The target was the bacterial phosphocarrier protein HPr, a small component of the sugar phosphotransferase system. The binder was a nanobody of 119 residues, numbered here sequentially along its chain.

Target sequence: MSQKIRLNETADVKEFVQAASKCDFDVDISYNRVIIDAKSILGILSMDLTKVLTVTCHGEDHEFNRFLQKFAVA

Starting nanobody: QVQLVESGGGLVQAGGSLRLSCAASGYISHIIVMGWYRQAPGKERELVAGINLRNGGLYYADSVKGRFTISRDNAKNTVYLQMNSLKPEDTAVYYCAALKEDGTYTTYWGQGTQVTVSS

The predicted pose of the binder on its target:
């Protein structure tokens, strides 16, 4: 499962990490060749947040998928 | 392989100020983000402030914005957290963290320093 998103402001980052952390499976966030643990806010801060980022879920959580639509770009 | 040493914690009255320091040593090449987490009794650990060492980007939790300032030493892998207008709610163990760009993007943690804000 993957979804393209954009995180536009600081509150978005915190909210995203909190939601990802509730998943029982690994969640990755990536841009280009860089893959970061989406549950690590420090890791997300290493990314260029002006870019469209890809969220990859290694499981299924309908509540999280619905949450991701808030930031969806494609 | 990376050691983080915090200092500057202590007991302070509400409205007061403290400055935390975190020095990184060891194999410190490729440290790309540093930050401060805190954990209060009965609460989850939260990132309070972070700095991207490559581009200077800053992060602050909403609860500390305007009161806390993260900064770095230009010459060293040392970061500071200036904490102003302290509130009892800021009472926590503060942990320094550093993200190293290695194969797994490893996060290193300090031992923590206690900050206690009395009313």
């Amino acid at each position: 499962m993957s979804q393209k998103i954009r995180l536009n402001e600081t509150a978005d980052v915190k909210e995203f990490v909190q939601a990802a952390s509730k998943c029982d499976f690994d969640v990755d966030i990536s841009y280009n060749r860089v893959i970061i643990d989406a549950k690590s806010i420090l890791g997300i801060l290493s990314m260029d947040l002006t870019k469209v980022l890809t969220v990859t879920c290694h499981g299924e959580d309908h509540e999280f998928n619905r949450f991701l639509q808030k930031f969806a770009v494609a | 392989q990376v050691q983080l040493v915090e200092s500057g914690g202590g007991l302070v009255q509400a409205g007061g100020s403290l400055r935390l320091s975190c020095a990184a040593s060891g194999y410190i090449s490729h440290i790309i983000v540093m930050g401060w987490y805190r954990q209060a009794p009965g609460k989850e650990r939260e990132l309070v402030a972070g700095i991207n060492l490559r581009n200077g980007g800053l992060y602050y939790a909403d609860s500390v914005k305007g009161r806390f300032t993260i900064s770095r030493d230009n010459a060293k892998n040392t970061v500071y957290l200036q904490m102003n207008s302290l509130k009892p709610e800021d009472t926590a163990v503060y942990y320094c963290a550093a993200l190293k760009e290695d194969g797994t993007y490893t996060t290193y943690w300090g031992q923590g320093t206690q900050v206690t804000v009395s009313s």

The site on HPr comprised helical residues Thr10, Lys14, Ile41, Leu42, Gly43, Leu45 and Ser46, strand residues Val34 to Ile36, and loop residues Ser40, Met47 and Asp48. All structures and binding changes described here were computed, and none was measured. Each candidate was made from, and compared with, the best design so far, called the parent. The starting nanobody had no reliably predicted position on the target.

## N55L in CDR2

Against the starting design, N55L was predicted to win on binding. The complex now took a defined arrangement, with the binder's Leu55 resting against target Asp48. Leucine may have supplied useful nonpolar surface, although Asn55 had no dependable contacts for comparison. The swap was carried forward.

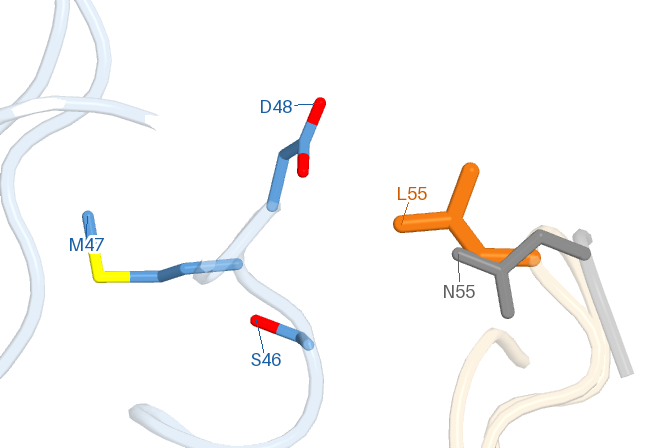
N55L is shown near target Ser46, Met47 and Asp48, with the old side chain in gray, the new one in orange and target residues in blue. Dashes in these pictures mark polar contacts in a single prediction; a bond that most other predictions lack is treated as absent in the text.

## I32L in CDR1

I32L likely made the nanobody a tighter binder than its parent. Both isomers lay against target Ser46, so the contacts did not explain the gain. Leucine branches farther from the backbone and may have fitted more comfortably. This candidate became the parent.

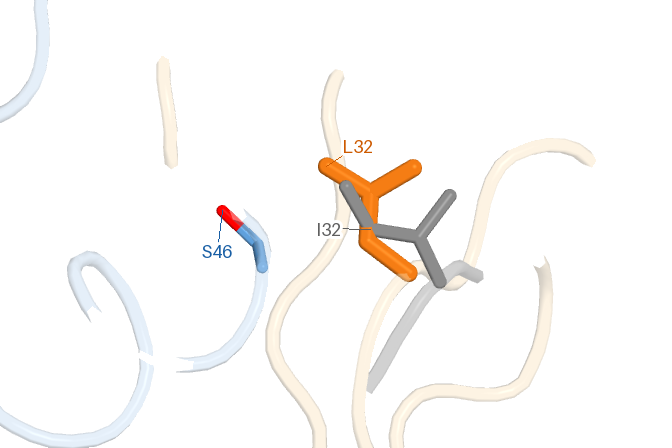
I32L is shown beside target Ser46.

## L32S and Y59T in CDR1 and CDR2

The L32S and Y59T double mutant looked like a large step backward in predicted binding. Binder Leu32 had met target Ser46, while Tyr59 in CDR2 had covered target Thr10, Ile41 and Leu45. With both shortened, no convincing complex emerged. Lost packing surface was a plausible cause, but the blame could not be divided between the swaps.

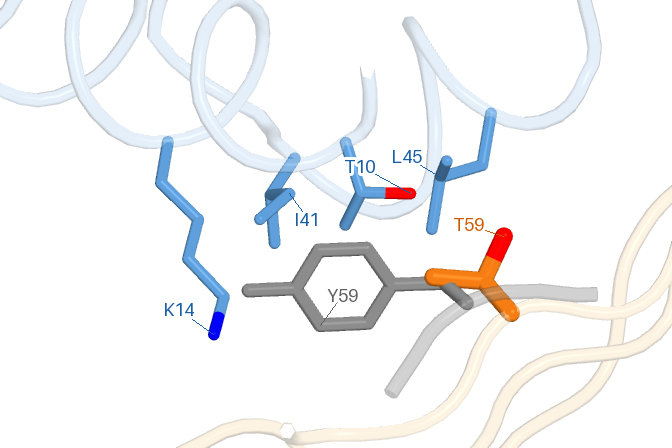
Y59T is shown with target Thr10, Lys14, Ile41 and Leu45.

## V33L in CDR1

Against the parent, V33L was expected to lose heavily on binding. Binder Val33 had sat against Leu45 and Ser46 of the target helix, whereas the leucine version could not be placed with confidence. The space probably suited a compact side chain and could not take an extra carbon.

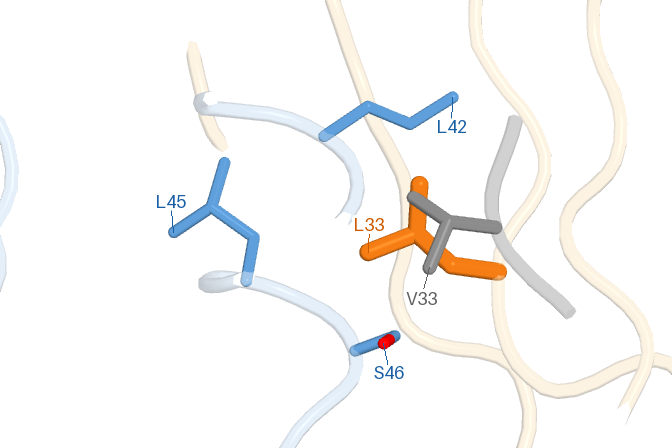
V33L is shown with target Leu42, Leu45 and Ser46.

## L55I in CDR2

L55I likely made the nanobody a looser binder. Where Leu55 had rested on target Asp48, isoleucine only grazed Met47 and Asp48, and the binder's framework Leu47 lost contact with target Leu42. Since leucine outperformed both asparagine and its own isomer, shape appeared to matter alongside hydrophobicity.

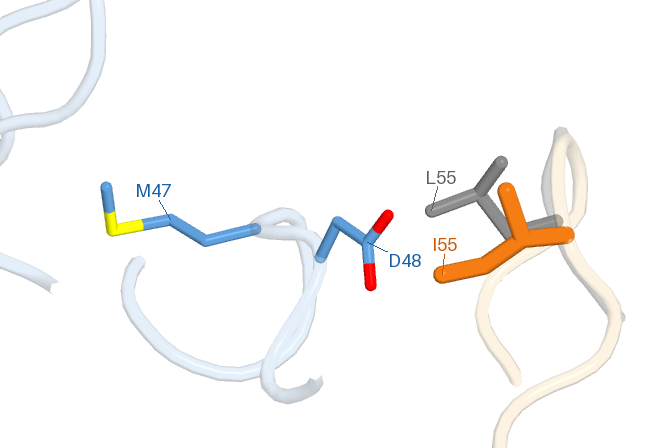
L55I is shown with target Met47 and Asp48.

## A98I in CDR3

In the model, A98I looked like a severe setback. Alanine and isoleucine alike made only marginal contact with target Leu42, leaving the loss unexplained at the interface. The larger side chain may have crowded the base of the binder's own loop.

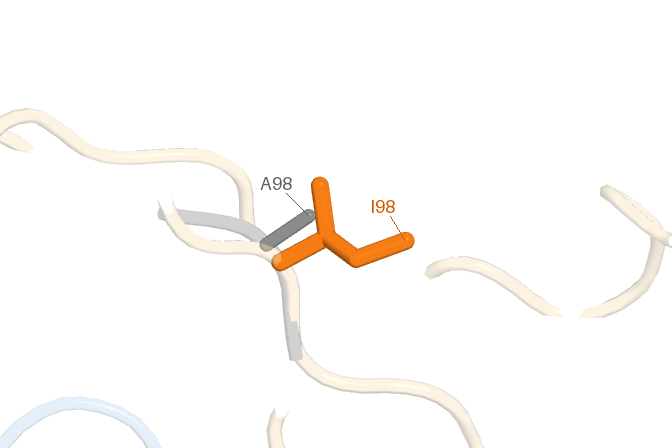
A98I is shown with no target residue close enough to be drawn.

## T107E in CDR3

Against the parent, T107E was predicted to come out ahead. Binder Thr107 had only brushed target Leu42, but glutamate packed against it and formed a hydrogen bond with target Ser40. Binder Tyr59 also gained contact with target Lys14. Glutamate's length probably let its methylene groups meet the leucine while its carboxylate reached the serine. The swap joined N55L and I32L in the parent.

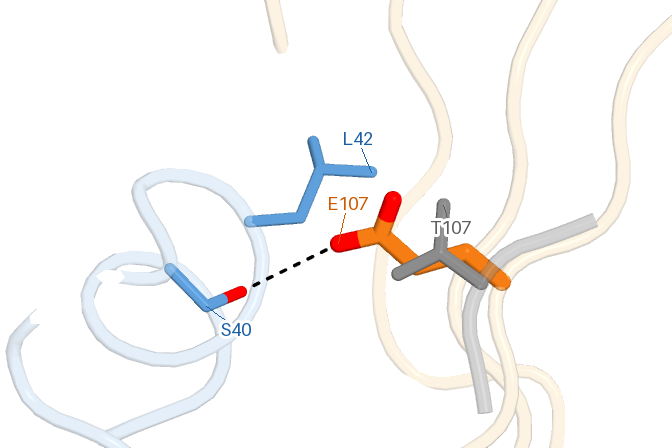
T107E is shown with target Ser40 and Leu42.

## Y59G in CDR2

Y59G likely made the nanobody a much looser binder. Its tyrosine had spanned target Thr10, Lys14, Ile41 and Leu45, and with glycine no reliable binding arrangement remained. This single swap suggested that the broad ring was an anchor, although glycine may also have made the backbone more flexible.

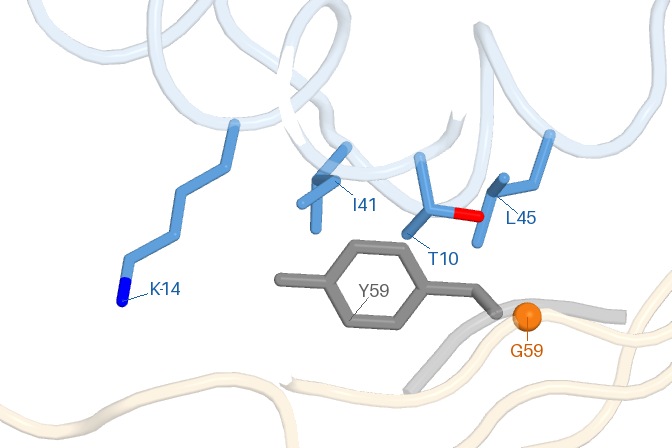
Y59G is shown with target Thr10, Lys14, Ile41 and Leu45.

## L58N in CDR2

L58N looked like a step backward in computed binding. Both residues lay just within reach of target Thr10, and the changes appeared nearby instead. Binder Asn52 lost its hydrogen bond to the backbone of target Ser46, and binder Tyr59 lost contact with target Lys14 and Ile41. Leu58 may therefore have helped to position its neighbours in CDR2.

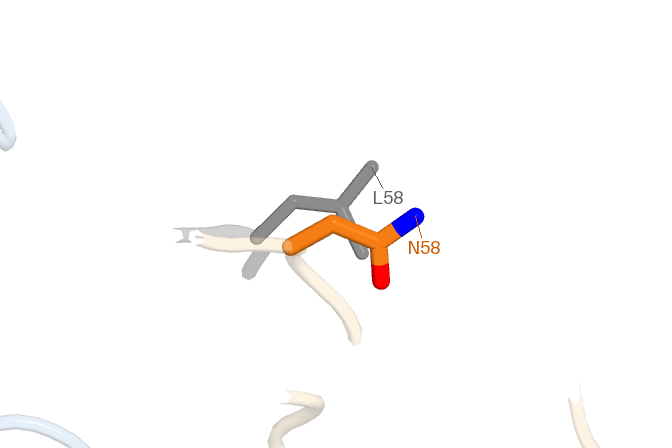
L58N is shown with no target residue near enough to appear.

## Y105I in CDR3

Against the parent, Y105I was predicted to lose by a wide margin. Tyrosine had lain on target Ile36, and isoleucine touched both Val34 and Ile36. Binder Val33 also reached target Leu42, and binder Asp62 formed a salt bridge with target Lys14. However, the hydrogen bonds from binder Asn52 to target Ser46 and from binder Glu107 to target Ser40 disappeared, as did binder Tyr59's contact with target Thr10. The binder seemed to have shifted, trading useful interactions for poorer ones.

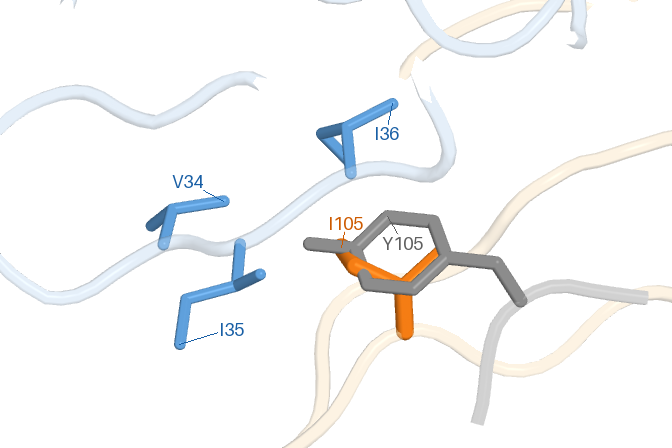
Y105I is shown with target Val34, Ile35 and Ile36.

## Y105F in CDR3

Y105F likely left the nanobody neither tighter nor looser than the parent. Phenylalanine kept the contact with target Ile36 and added Val34, while binder Tyr59 slipped away from target Lys14. The hydroxyl thus appeared dispensable as long as the ring remained. The parent kept its tyrosine.

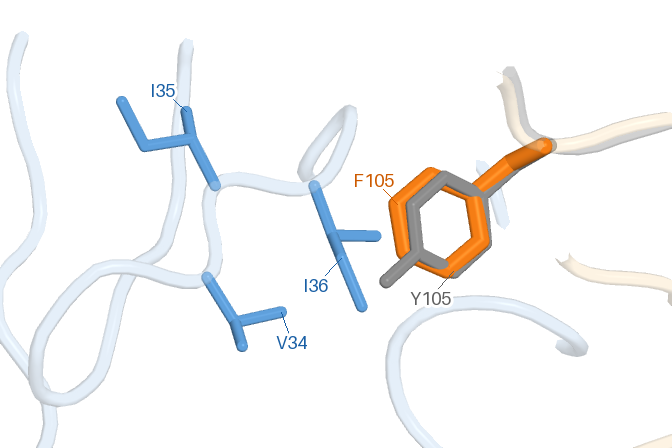
Y105F is shown with target Val34, Ile35 and Ile36.

## Y59M and L99M in CDR2 and CDR3

The Y59M and L99M double mutant looked far poorer in the predictions. Binder Tyr59 had covered target Thr10, Lys14, Ile41 and Leu45, and Leu99 in CDR3 had pressed against target Leu42. With two methionines, the model found no trustworthy complex. Flexible chains may have been poor substitutes for those shapes, but neither swap was tested alone.

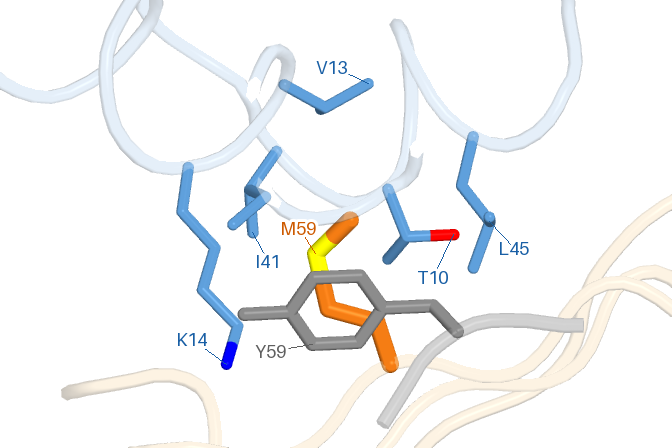
Y59M is shown with target Thr10, Val13, Lys14, Ile41 and Leu45.

## L99D in CDR3

Against the parent, L99D was expected to lose badly. The contact between binder Leu99 and target Leu42 gave way to a complex with no dependable arrangement. A carboxylate would be costly to bury against a leucine, which probably made aspartate especially unsuitable here.

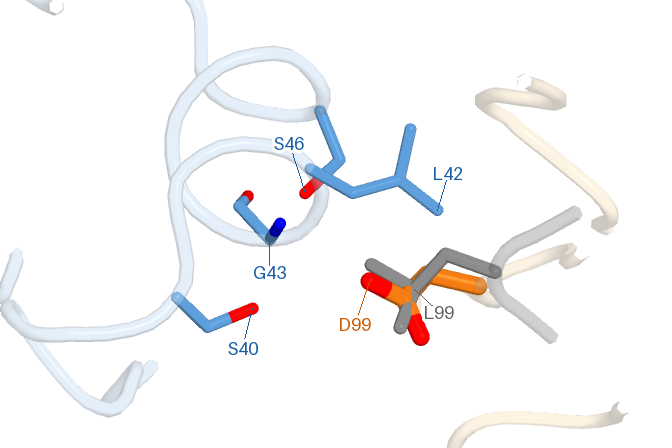
L99D is shown with target Ser40, Leu42, Gly43 and Ser46.

## L32V in CDR1

L32V likely made the nanobody a far looser binder. Valine scarcely reached target Ser46, against which leucine had packed. Binder Glu107 also lost contact with target Leu42, although binder Tyr105 gained one with target Val34. Together with the earlier result for isoleucine, this suggested that the position needed leucine's reach and disfavored branching near the backbone.

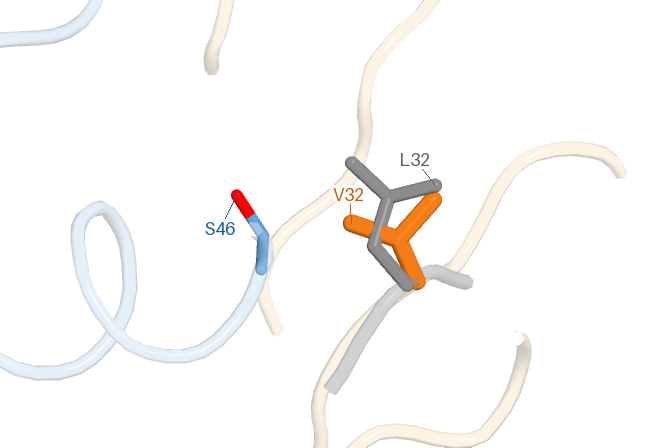
L32V is shown beside target Ser46.

## Y105V in CDR3

Y105V looked like a major step backward in modelled binding. Valine still met target Ile36, but binder Glu107 lost both its hydrogen bond to target Ser40 and its packing against Leu42. As with isoleucine, binder Val33 gained target Leu42 and binder Asp62 paired with target Lys14, without compensating. Across the variants, an aromatic ring at position 105 appeared to keep Glu107 in place.

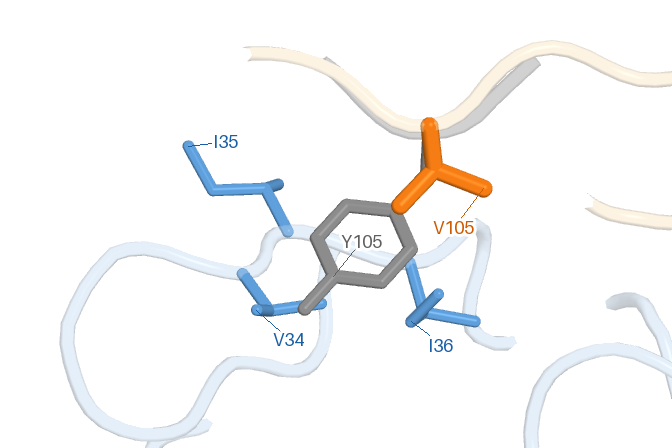
Y105V is shown with target Val34, Ile35 and Ile36, with the old binder laid onto the new pose.

## N52R in CDR2

Against the parent, N52R was predicted to fall far behind. Asparagine had hydrogen-bonded to the backbone of target Leu45 and Ser46, whereas arginine bonded to that of Leu45 and Met47. Binder Val33 moved from target Leu45 to Leu42, and framework Tyr37 gained packing on target Ile41 and a hydrogen bond to the Leu42 backbone. Binder Leu47 and Tyr59 lost target Leu42 and Lys14, respectively. The long side chain probably displaced the binder from a better fit.

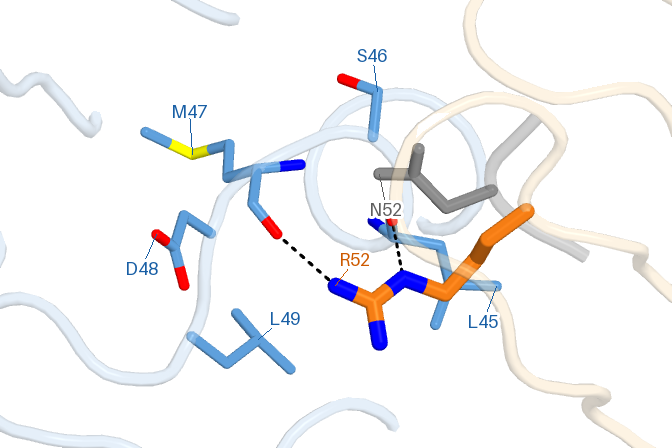
N52R is shown with target Leu45, Ser46, Met47, Asp48 and Leu49.

## I28T and G57S in CDR1 and CDR2

Together, I28T and G57S likely made the nanobody a tighter binder. Neither position touched the target consistently before or after, and binder Tyr59 lost its contact with target Lys14, so the contacts offered no explanation. Effects on loop conformation were possible, but neither swap could be credited alone. Both were carried forward.

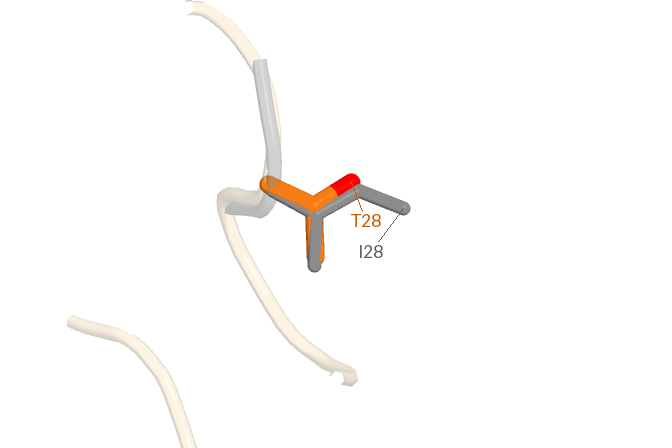
I28T is shown with no target residue close enough to be drawn.

## T104Y in CDR3

T104Y looked like a tie in predicted binding. Neither threonine nor tyrosine made lasting contact with the target, so the added ring probably had nothing on HPr to rest against. The parent was unchanged.

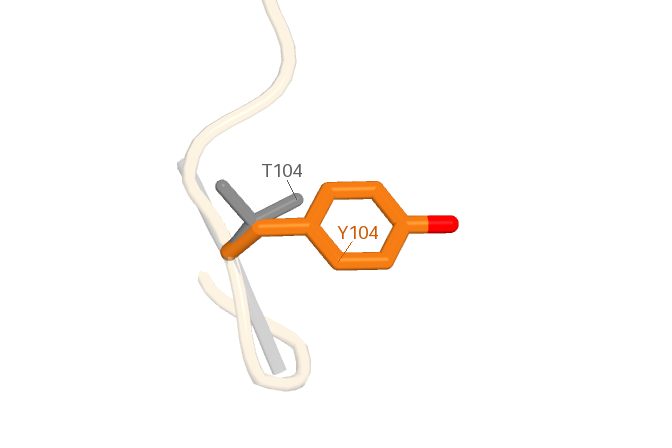
T104Y is shown with no target residue near enough to appear.

## G103Y in CDR3

Against the parent, G103Y was expected to lose on binding. Neither residue engaged the target steadily, but binder Glu107 lost its packing against target Leu42. Glycine may have permitted a loop conformation that tyrosine could not adopt, and it was retained.

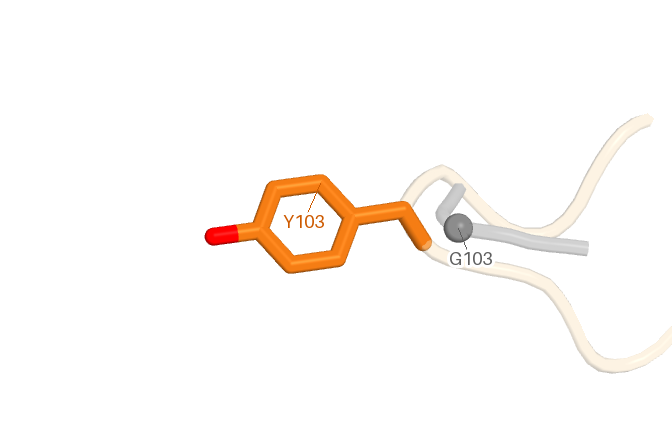
G103Y is shown with no target residue within drawing range.

## The resulting design

The best design carried I28T, I32L, N55L, G57S and T107E. It was predicted to bind far better than the starting nanobody, although confidence in its modelled interface was only moderate.

Final sequence: QVQLVESGGGLVQAGGSLRLSCAASGYTSHILVMGWYRQAPGKERELVAGINLRLGSLYYADSVKGRFTISRDNAKNTVYLQMNSLKPEDTAVYYCAALKEDGTYTEYWGQGTQVTVSS

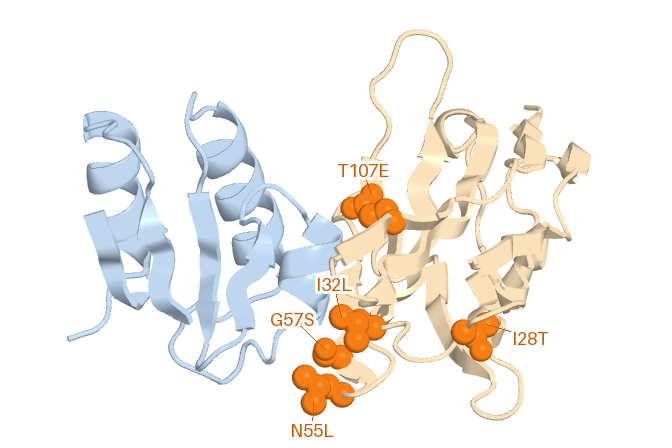
The final complex is shown with the target in pale blue, the binder in pale orange and the side chains that differ from the start as orange spheres.

The predictions favored a binder that covered the hydrophobic face of the target helix with closely fitting side chains. Binder Tyr59 spanned target Thr10, Ile41 and Leu45, while Leu99 and framework Tyr37 and Leu47 gathered around target Leu42. A compact valine at binder position 33 suited target Leu45 and Ser46, leucines at 32 and 55 suited target Ser46 and Asp48, and an aromatic ring at 105 suited target Ile36. The favored polar partners were a short asparagine at 52, for the backbone of target Leu45 and Ser46, and a longer glutamate at 107, for target Ser40. Contact with target Lys14 appeared dispensable.

The predictions disfavored added bulk at binder positions 33, 52, 98 and 103, removal of the rings at 59 and 105, aspartate at 99 and asparagine at 58. They also disfavored branching near the backbone at 32 and 55. New contacts generally did not help when they came at the cost of the established packing and hydrogen bonds.